The starting design is a nanobody modelled against a GntR-family helix-turn-helix regulatory protein from Exiguobacterium. It rests mainly on the target's helices, with CDR2 in the middle of the interface and CDR1, CDR3 and the framework around it. All structures and binding outcomes here come from computation, and none has been measured.

Target sequence: MEKKRNAFETNISAIKTMIEKDGFVPGDRIPSERELAERLSISRPSVREALRTLAYLGIIETRHGGGSFLLNRDDHTYIQIIAQFLVTGDSKFEDLAGTLRLLEQAAFVQLADVSILEEHVDSDAAFRETLIATIDNDLFERIWRQVNAFYQSFGQGELYTRAEREAFLKRS

Starting nanobody: EVQLVESGGGLVQAGGSLRLSCVASGITSNMKDMAWYRQPPGNERDWVATIMILQTLYADSVKGRFTVSRDNAKNTLYLQMNSLEPEDTATYYCWDKVRDIWGQGTLVTVSS

Structure prediction before any mutation:
């Protein structure tokens, strides 16, 4: 039931934990397959599969000469790939927009002081991003960012008009 | 296919009230934002109000006088207009923002 999936997930988690524990930052070289296998007590083929998956997800890149390097975690290509497979009709775009509005309205109801949004009234994107940041909830913001990235991949217009953003500032 | 049909417009004296309806044929079960706009004679469409899941936003010119509500069982959006003024004279439209679908409009004329 869990043998193959559990081992793969375990290996990914082990590498993630090592990256965090050892303080690797974007641009740093990740230890070799051999070193990872030794440190984590995992077979080299299993380590290779995990590193390949991390590279596919845009978490690391493998360079000529065999080294793997940690990438900036905000620069993932998989969102674009997933969006291409999910774009099959108008209802998915409507669902993305609707989901963003739900998340953003929840954030707005929680916000005590709207003045932080005033300087961003001219930009729907900046307004919404500033609003989400005020929640101070890392998981909430990550969920929002994923949905927003899918929404933006369609090149769509503003989620709120300027008049609506101004009305948000007046707590109408 | 979703269509929006406004009704309830007419002639009313200043200080009077009207209730507009916007009936959606098709699907309104999704949590989608709906808005009211109005177009005064010879002018651009102006935003009136937007009803969202957690709150409703109003333009300053109508705040306190107009109320938006929604009856999901009837797939109907309402605009209750009180204390009407001659400057409220316009064709009123409902808008499904996500689908970018407008109704045909209903004319409201407020006489002094």
């Amino acid at each position: 039931m869990e043998k193959k999936r559990n081992a793969f997930e375990t290996n990914i988690s082990a590498i993630k934990t090592m990256i965090e524990k050892d303080g690797f930052v974007p641009g740093d070289r990740i230890p070799s397959e051999r070193e990872l296998a030794e440190r984590l007590s995992i077979s080299r083929p299993s380590v290779r599969e995990a590193l390949r998956t991390l590279a596919y997800l845009g978490i690391i890149e493998t360079r000529h000469g065999g080294g793997s390097f940690l990438l900036n975690r905000d620069d993932h290509t998989y969102i674009q790939i997933i969006a291409q497979f999910l774009v099959t009709g108008d209802s998915k775009f409507e669902d993305l927009a609707g989901t963003l509005r739900l998340l953003e309205q929840a954030a707005f109801v929680q916000l005590a002081d709207v003045s932080i949004l005033e300087e961003h009234v001219d930009s729907d994107a900046a307004f919404r991003e500033t609003l989400i940041a005020t929640i101070d909830n890392d998981l909430f913001e990550r969920i929002w960012r994923q949905v927003n990235a899918f929404y933006q991949s369609f090149g769509q217009g503003e989620l709120y008009t300027r008049a609506e953003r101004e009305a948000f500032l007046k707590r109408s | 296919e979703v269509q929006l049909v406004e009704s309830g417009g007419g002639l009313v004296q200043a200080g009077g009230s009207l209730r507009l309806s916007c009936v959606a044929s098709g699907i309104t079960s999704n949590m989608k934002d709906m808005a009211w706009y109005r177009q005064p004679p010879g002018n651009e469409r102006d935003w009136v109000a937007t009803i969202m899941i957690l709150q409703t936003l109003y333009a300053d010119s109508v705040k306190g006088r107009f109320t938006v509500s929604r009856d999901n069982a009837k797939n109907t959006l309402y605009l209750q207009m009180n204390s009407l003024e001659p400057e409220d004279t316009a064709t009123y439209y409902c808008w499904d923002k996500v689908r970018d679908i407008w109704g045909q409009g209903t004319l409201v004329t407020v006489s002094s």

Residues are numbered sequentially along each chain, without an antibody numbering scheme. In CDR2, Met52, Ile53, Leu54 and Leu57 cover a target surface that includes Leu102, Gln105 and Phe168, while Thr50 hydrogen-bonds to the target's Glu164. The binder's Lys32 and Arg99 form salt bridges with the target's Glu94, its Asp33 with Arg101, its Lys97 with Glu164 and its Asp60 with Lys170. The framework's Trp47 lies against the target's Ala163, Glu164 and Ala167.

Each variant carries replacements in the binder and is compared with the template, the best design so far, which changes only when a variant beats it.

What happens with K97R and V98Q, both in CDR3?

Prediction: Computed binding goes down, and the variant has no reliable pose. In the template, Lys97 pairs with the target's Glu164 close to the like charge of Arg101, and Val98 touches the target's Glu94. Arginine keeps the charge, but its larger head may fit poorly there.

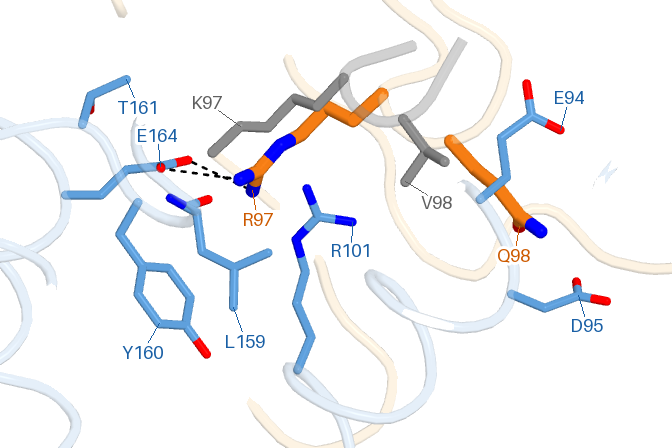
K97R and V98Q near the target's Glu94, Arg101 and Glu164, with old side chains gray, new ones orange and target residues blue. Each close-up shows one of several predicted models, with close polar atoms joined by dashes; only those that persist from model to model count as bonds in the text.

How does L57M in CDR2 fare with K97F in CDR3?

Prediction: The pair is predicted to be strongly deleterious, leaving the pose uncertain. Phenylalanine cannot make Lys97's salt bridge to the target's Glu164, and flexible methionine may not reproduce Leu57's fit against the target's Ala167 and Phe168.

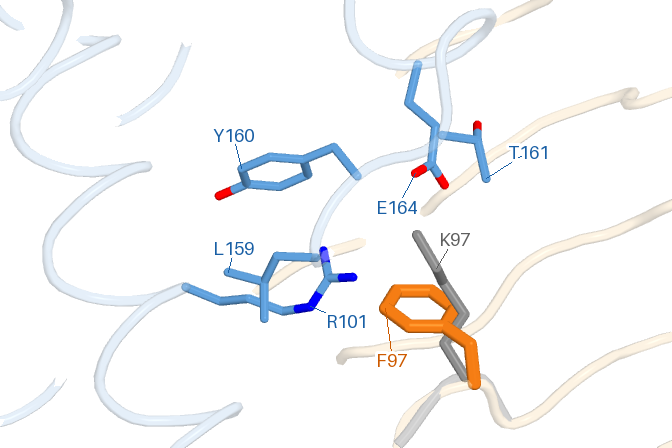
K97F, overlaid on the template's pose, near the target's Arg101 and Glu164.

What about D33S in CDR1 with Q55M in CDR2?

Prediction: This variant is predicted to bind much worse and cannot be placed with confidence. Serine gives up Asp33's salt bridge to the target's Arg101, while Gln55 only grazes the target's Phe108 and Phe168. Which change does the harm is unclear.

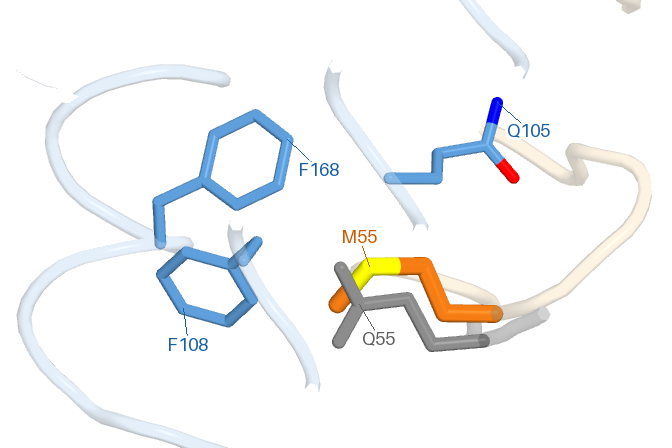
Q55M beside the target's Gln105, Phe108 and Phe168.

What follows from D33L in CDR1 and V98S in CDR3?

Prediction: The variant is inferior by the score, with no dependable pose. Leucine puts a bulkier, nonpolar group beside the target's Arg101, and serine offers less surface than Val98 to the target's Glu94. Either could contribute.

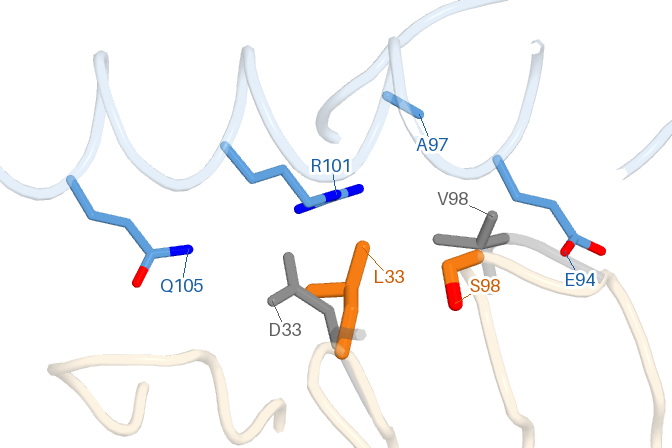
D33L and V98S, overlaid on the template's pose, near the target's Glu94 and Arg101.

Where do T56F in CDR2 and R99G in CDR3 lead?

Prediction: Computed binding falls, and the placement becomes unreliable. Thr56 has no lasting target contact in the template, whereas Arg99 pairs with the target's Glu94. Losing that salt bridge is a plausible cause, though the added aromatic ring may also matter.

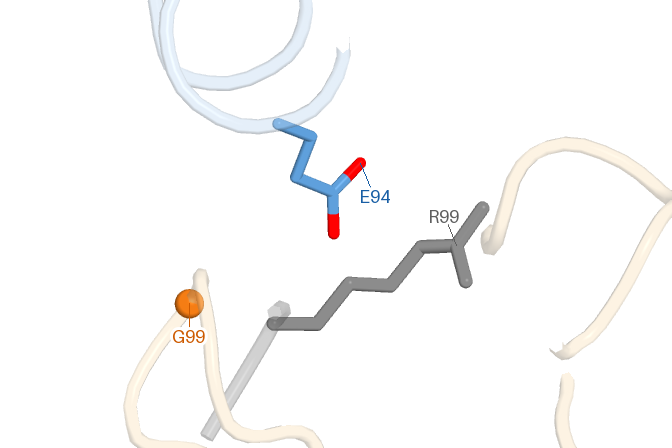
R99G beside the target's Glu94.

What do I53Q and Q55L do within CDR2?

Prediction: The variant is predicted to bind better and becomes the template. Gln53 keeps isoleucine's contact with the target's Leu102 and adds a backbone hydrogen bond to Gln105. Where Gln55 merely brushed the surface, Leu55 settles against the target's Gln105, Phe108, Val109 and Phe168, a largely nonpolar patch that should suit leucine. The gain comes although the binder's Lys32 loses its salt bridge to the target's Glu94.

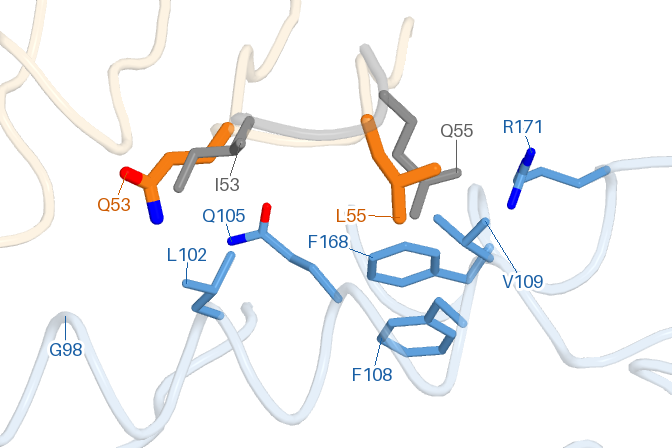
I53Q and Q55L with the target's Leu102, Gln105, Phe108, Val109 and Phe168.

How does this template respond to L55K in CDR2 and K97R in CDR3?

Prediction: Computed binding drops sharply, and no convincing pose emerges. Lysine brings a charge to the nonpolar patch that Leu55 covers, which is probably costly. Arg97 again replaces the lysine paired with the target's Glu164, so it may share the blame.

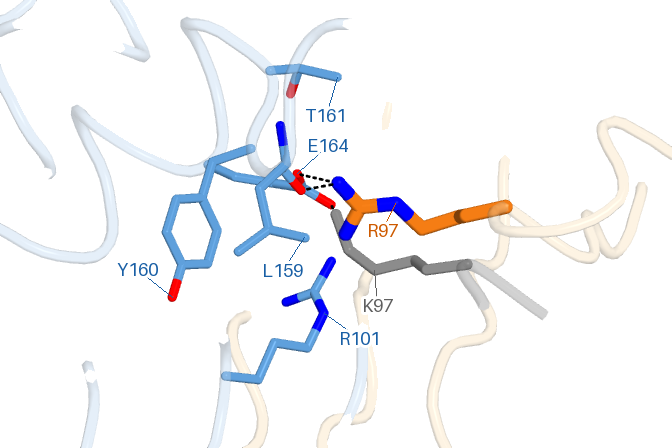
K97R near the target's Arg101, Tyr160 and Glu164.

What comes of L54I in CDR2 with V98K in CDR3?

Prediction: The pair is predicted to be neutral, and the template stays. Ile54 keeps the backbone hydrogen bond to the target's Gln105 but loses leucine's contact with Ala106. Lys98 still touches the target's Glu94 and adds a salt bridge to Asp95, yet the binder's Lys97 again lies close to the target's Arg101. Gains and losses may cancel.

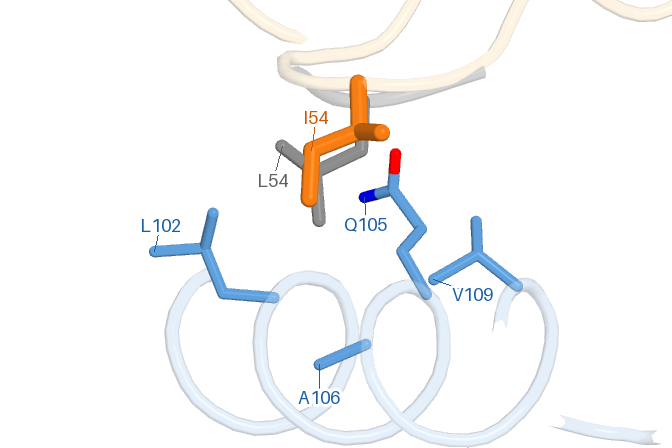
L54I beside the target's Gln105, Ala106 and Val109.

What is the effect of L57N in CDR2 and R99D in CDR3?

Prediction: The replacements are predicted to be strongly deleterious, and the pose is in doubt. Polar asparagine is probably a poor substitute for Leu57 against the target's Ala167 and Phe168. Aspartate turns Arg99's attraction to the target's Glu94 into a likely repulsion.

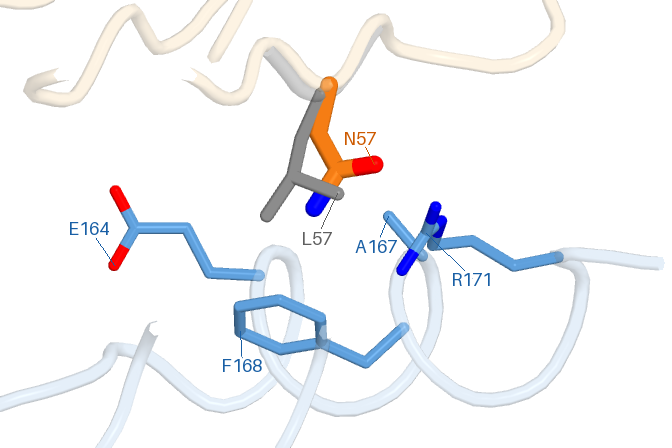
L57N, overlaid on the template's pose, near the target's Glu164, Ala167 and Phe168.

How do T50K and M52I in CDR2 compare with the template?

Prediction: The variant is far inferior by the score and lacks a trustworthy pose. Thr50 hydrogen-bonds to the target's Glu164; lysine offers a complementary charge but may be too long. Isoleucine, branched near the backbone, may not reach the target's Gln105 and Phe168 as Met52 does.

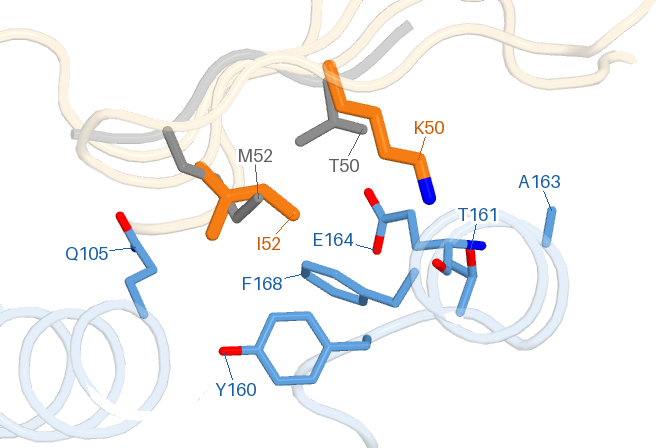
T50K and M52I, overlaid on the template's pose, near the target's Gln105, Glu164 and Phe168.

What if D33Q in CDR1 accompanies L55T in CDR2?

Prediction: The variant is predicted to bind much worse, with its position unresolved. Glutamine removes the charge facing the target's Arg101 and lengthens the side chain. Threonine, smaller and more polar than Leu55, would probably cover the target's Phe108 and Val109 less well.

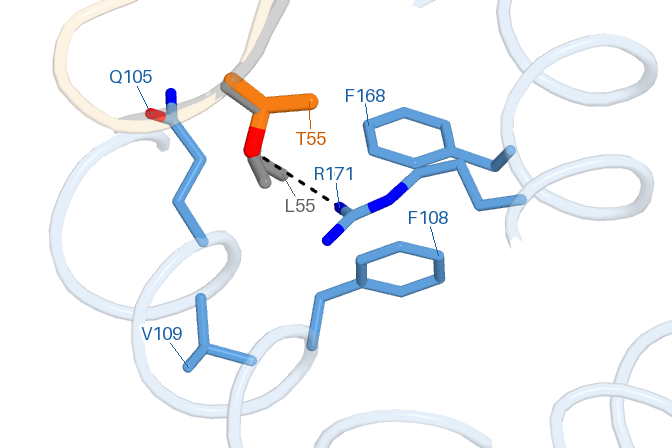
L55T near the target's Phe108, Val109 and Phe168.

What results from D33A in CDR1 and Q53P in CDR2?

Prediction: Computed binding goes down steeply, without a credible pose. Alanine drops the salt bridge to the target's Arg101. Proline constrains the loop where Gln53 touches the target's Leu102 and makes a backbone hydrogen bond to Gln105. This pair cannot show how much each change costs.

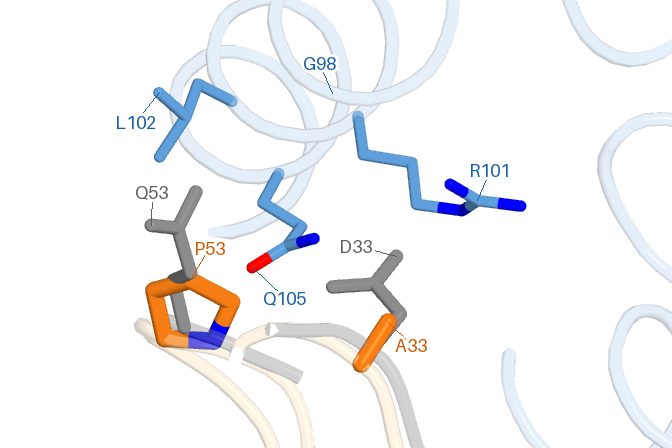
D33A and Q53P near the target's Arg101, Leu102 and Gln105.

How about D33Y in CDR1 with L57E in CDR2?

Prediction: The combination is predicted to be strongly deleterious, and its pose is unreliable. Tyrosine may crowd the target's Arg101. Glutamate trades Leu57's nonpolar contacts for a negative charge next to the target's Glu164, a likely mismatch.

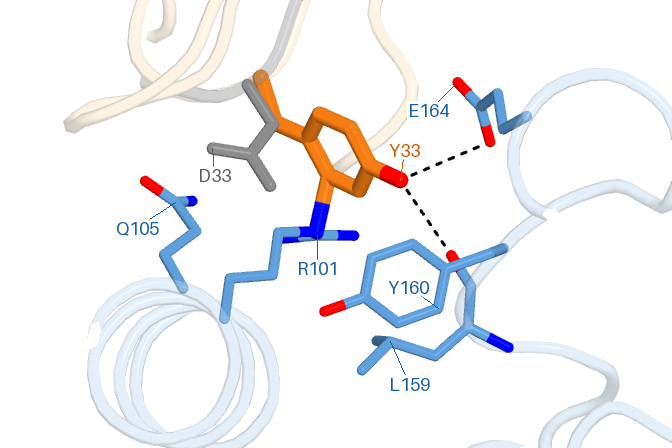
D33Y near the target's Arg101, Gln105 and Tyr160.

What do K32N and D33A do together in CDR1?

Prediction: Computed binding goes up, and this variant becomes the template. Lys32 only skims the target's Asp95, and Asn32 lightly touches Glu94 and Gly98 instead. Ala33 stays against the target's Arg101 without a salt bridge, so that bridge is dispensable here. The binder's Met52 now reaches Arg101 too, and its Gln53 gains hydrogen bonds to the target's Gln105 and the backbone of Gly98. Smaller CDR1 side chains may let CDR2 seat more closely.

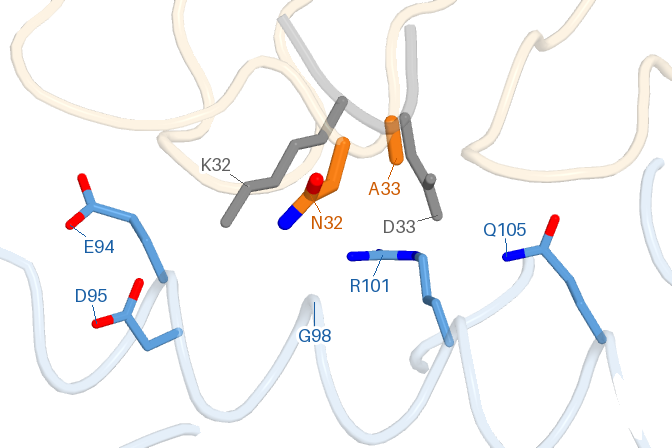
K32N and D33A near the target's Glu94, Gly98 and Arg101.

What changes with N30Y in CDR1 and V98D in CDR3?

Prediction: The pair is predicted to be beneficial, and both replacements enter the template. Asp98 keeps valine's contact with the target's Glu94, touches Ala97 and forms a salt bridge with Arg101. The binder's Asn32 gains a hydrogen bond to the backbone of Glu94, while its Gln53 loses a backbone hydrogen bond to the target's Gln105. Neither residue at position 30 makes steady contact, so Asp98 is the likelier contributor, though it is not tested alone.

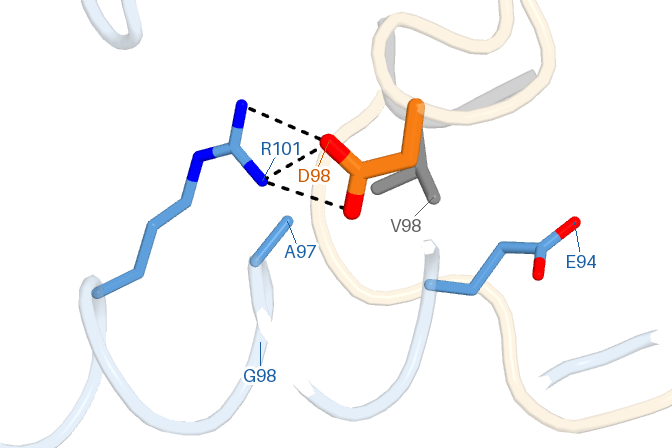
V98D near the target's Glu94, Ala97 and Arg101.

How does S29G in CDR1 fare with Q53P in CDR2?

Prediction: This variant is inferior by the score. Position 29 has no steady target contact either way. Pro53 still meets the target's Leu102 but lacks Gln53's hydrogen bonds to Gly98 and Gln105, which may explain the decline.

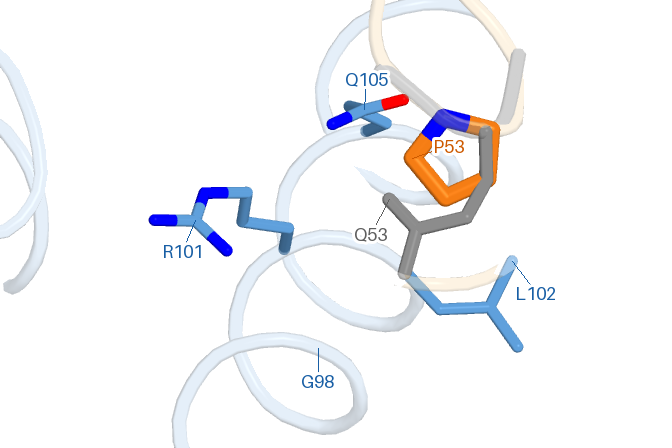
Q53P near the target's Gly98, Leu102 and Gln105.

What is the outcome of N32L in CDR1 and Q53I in CDR2?

Prediction: The variant is predicted to bind worse. Leu32 still touches the target's Gly98 but loses the hydrogen bond to the backbone of Glu94. Ile53 keeps the target's Leu102 contact and makes a backbone hydrogen bond to Gln105, but cannot form glutamine's side-chain bonds. The binder's Met52 also loses contact with the target's Arg101 and Phe168. Nonpolar contact alone seems insufficient here.

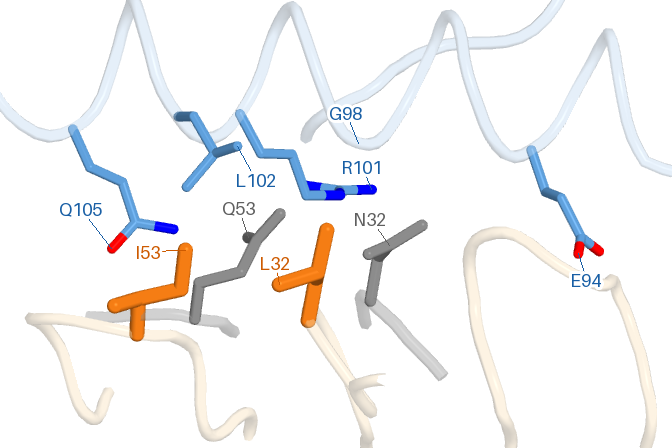
N32L and Q53I near the target's Glu94, Gly98, Leu102 and Gln105.

The best design overall carries N30Y, K32N, D33A, I53Q, Q55L and V98D. It is predicted to bind far better than the start, and its interface is modelled with confidence.

Final nanobody: EVQLVESGGGLVQAGGSLRLSCVASGITSYMNAMAWYRQPPGNERDWVATIMQLLTLYADSVKGRFTVSRDNAKNTLYLQMNSLEPEDTATYYCWDKDRDIWGQGTLVTVSS

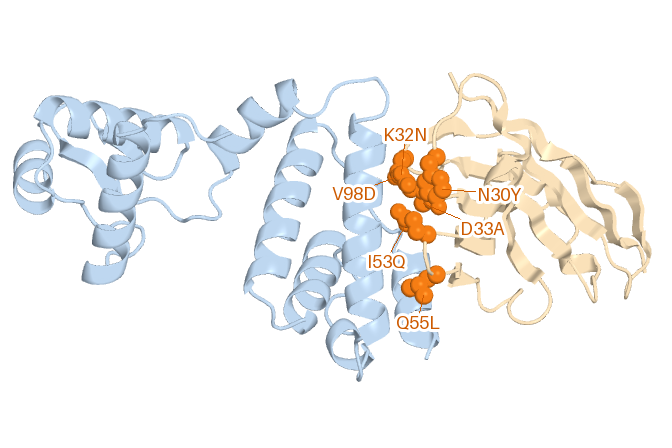
The final complex, with the target pale blue, the binder pale orange and side chains that differ from the start as orange spheres.

Because every variant changes two positions, the preferences of single sites remain inferences. The predictions favor a nonpolar core in the binder: Leu55 against the target's Phe108 and Val109, Leu57 against Ala167 and Phe168, Met52 between Arg101 and Phe168, and Trp47 over Ala163 and Ala167. Beside this core they favor hydrogen bonds, from the binder's Asn32 and Gln53 to the target backbone at Glu94 and Gly98, from Gln53 and the CDR2 backbone to Gln105, and from Thr50 to Glu164. A small alanine suits binder position 33 when accompanied by Asn32.

The favored charge pairs join the binder's Lys97 to the target's Glu164, Asp98 to Arg101, Arg99 to Glu94 and Asp60 to Lys170. The predictions argue against polar or charged side chains at binder positions 55 and 57, bulk at 33, proline at 53, and replacing Lys97 or Arg99, even when arginine preserves the charge at 97.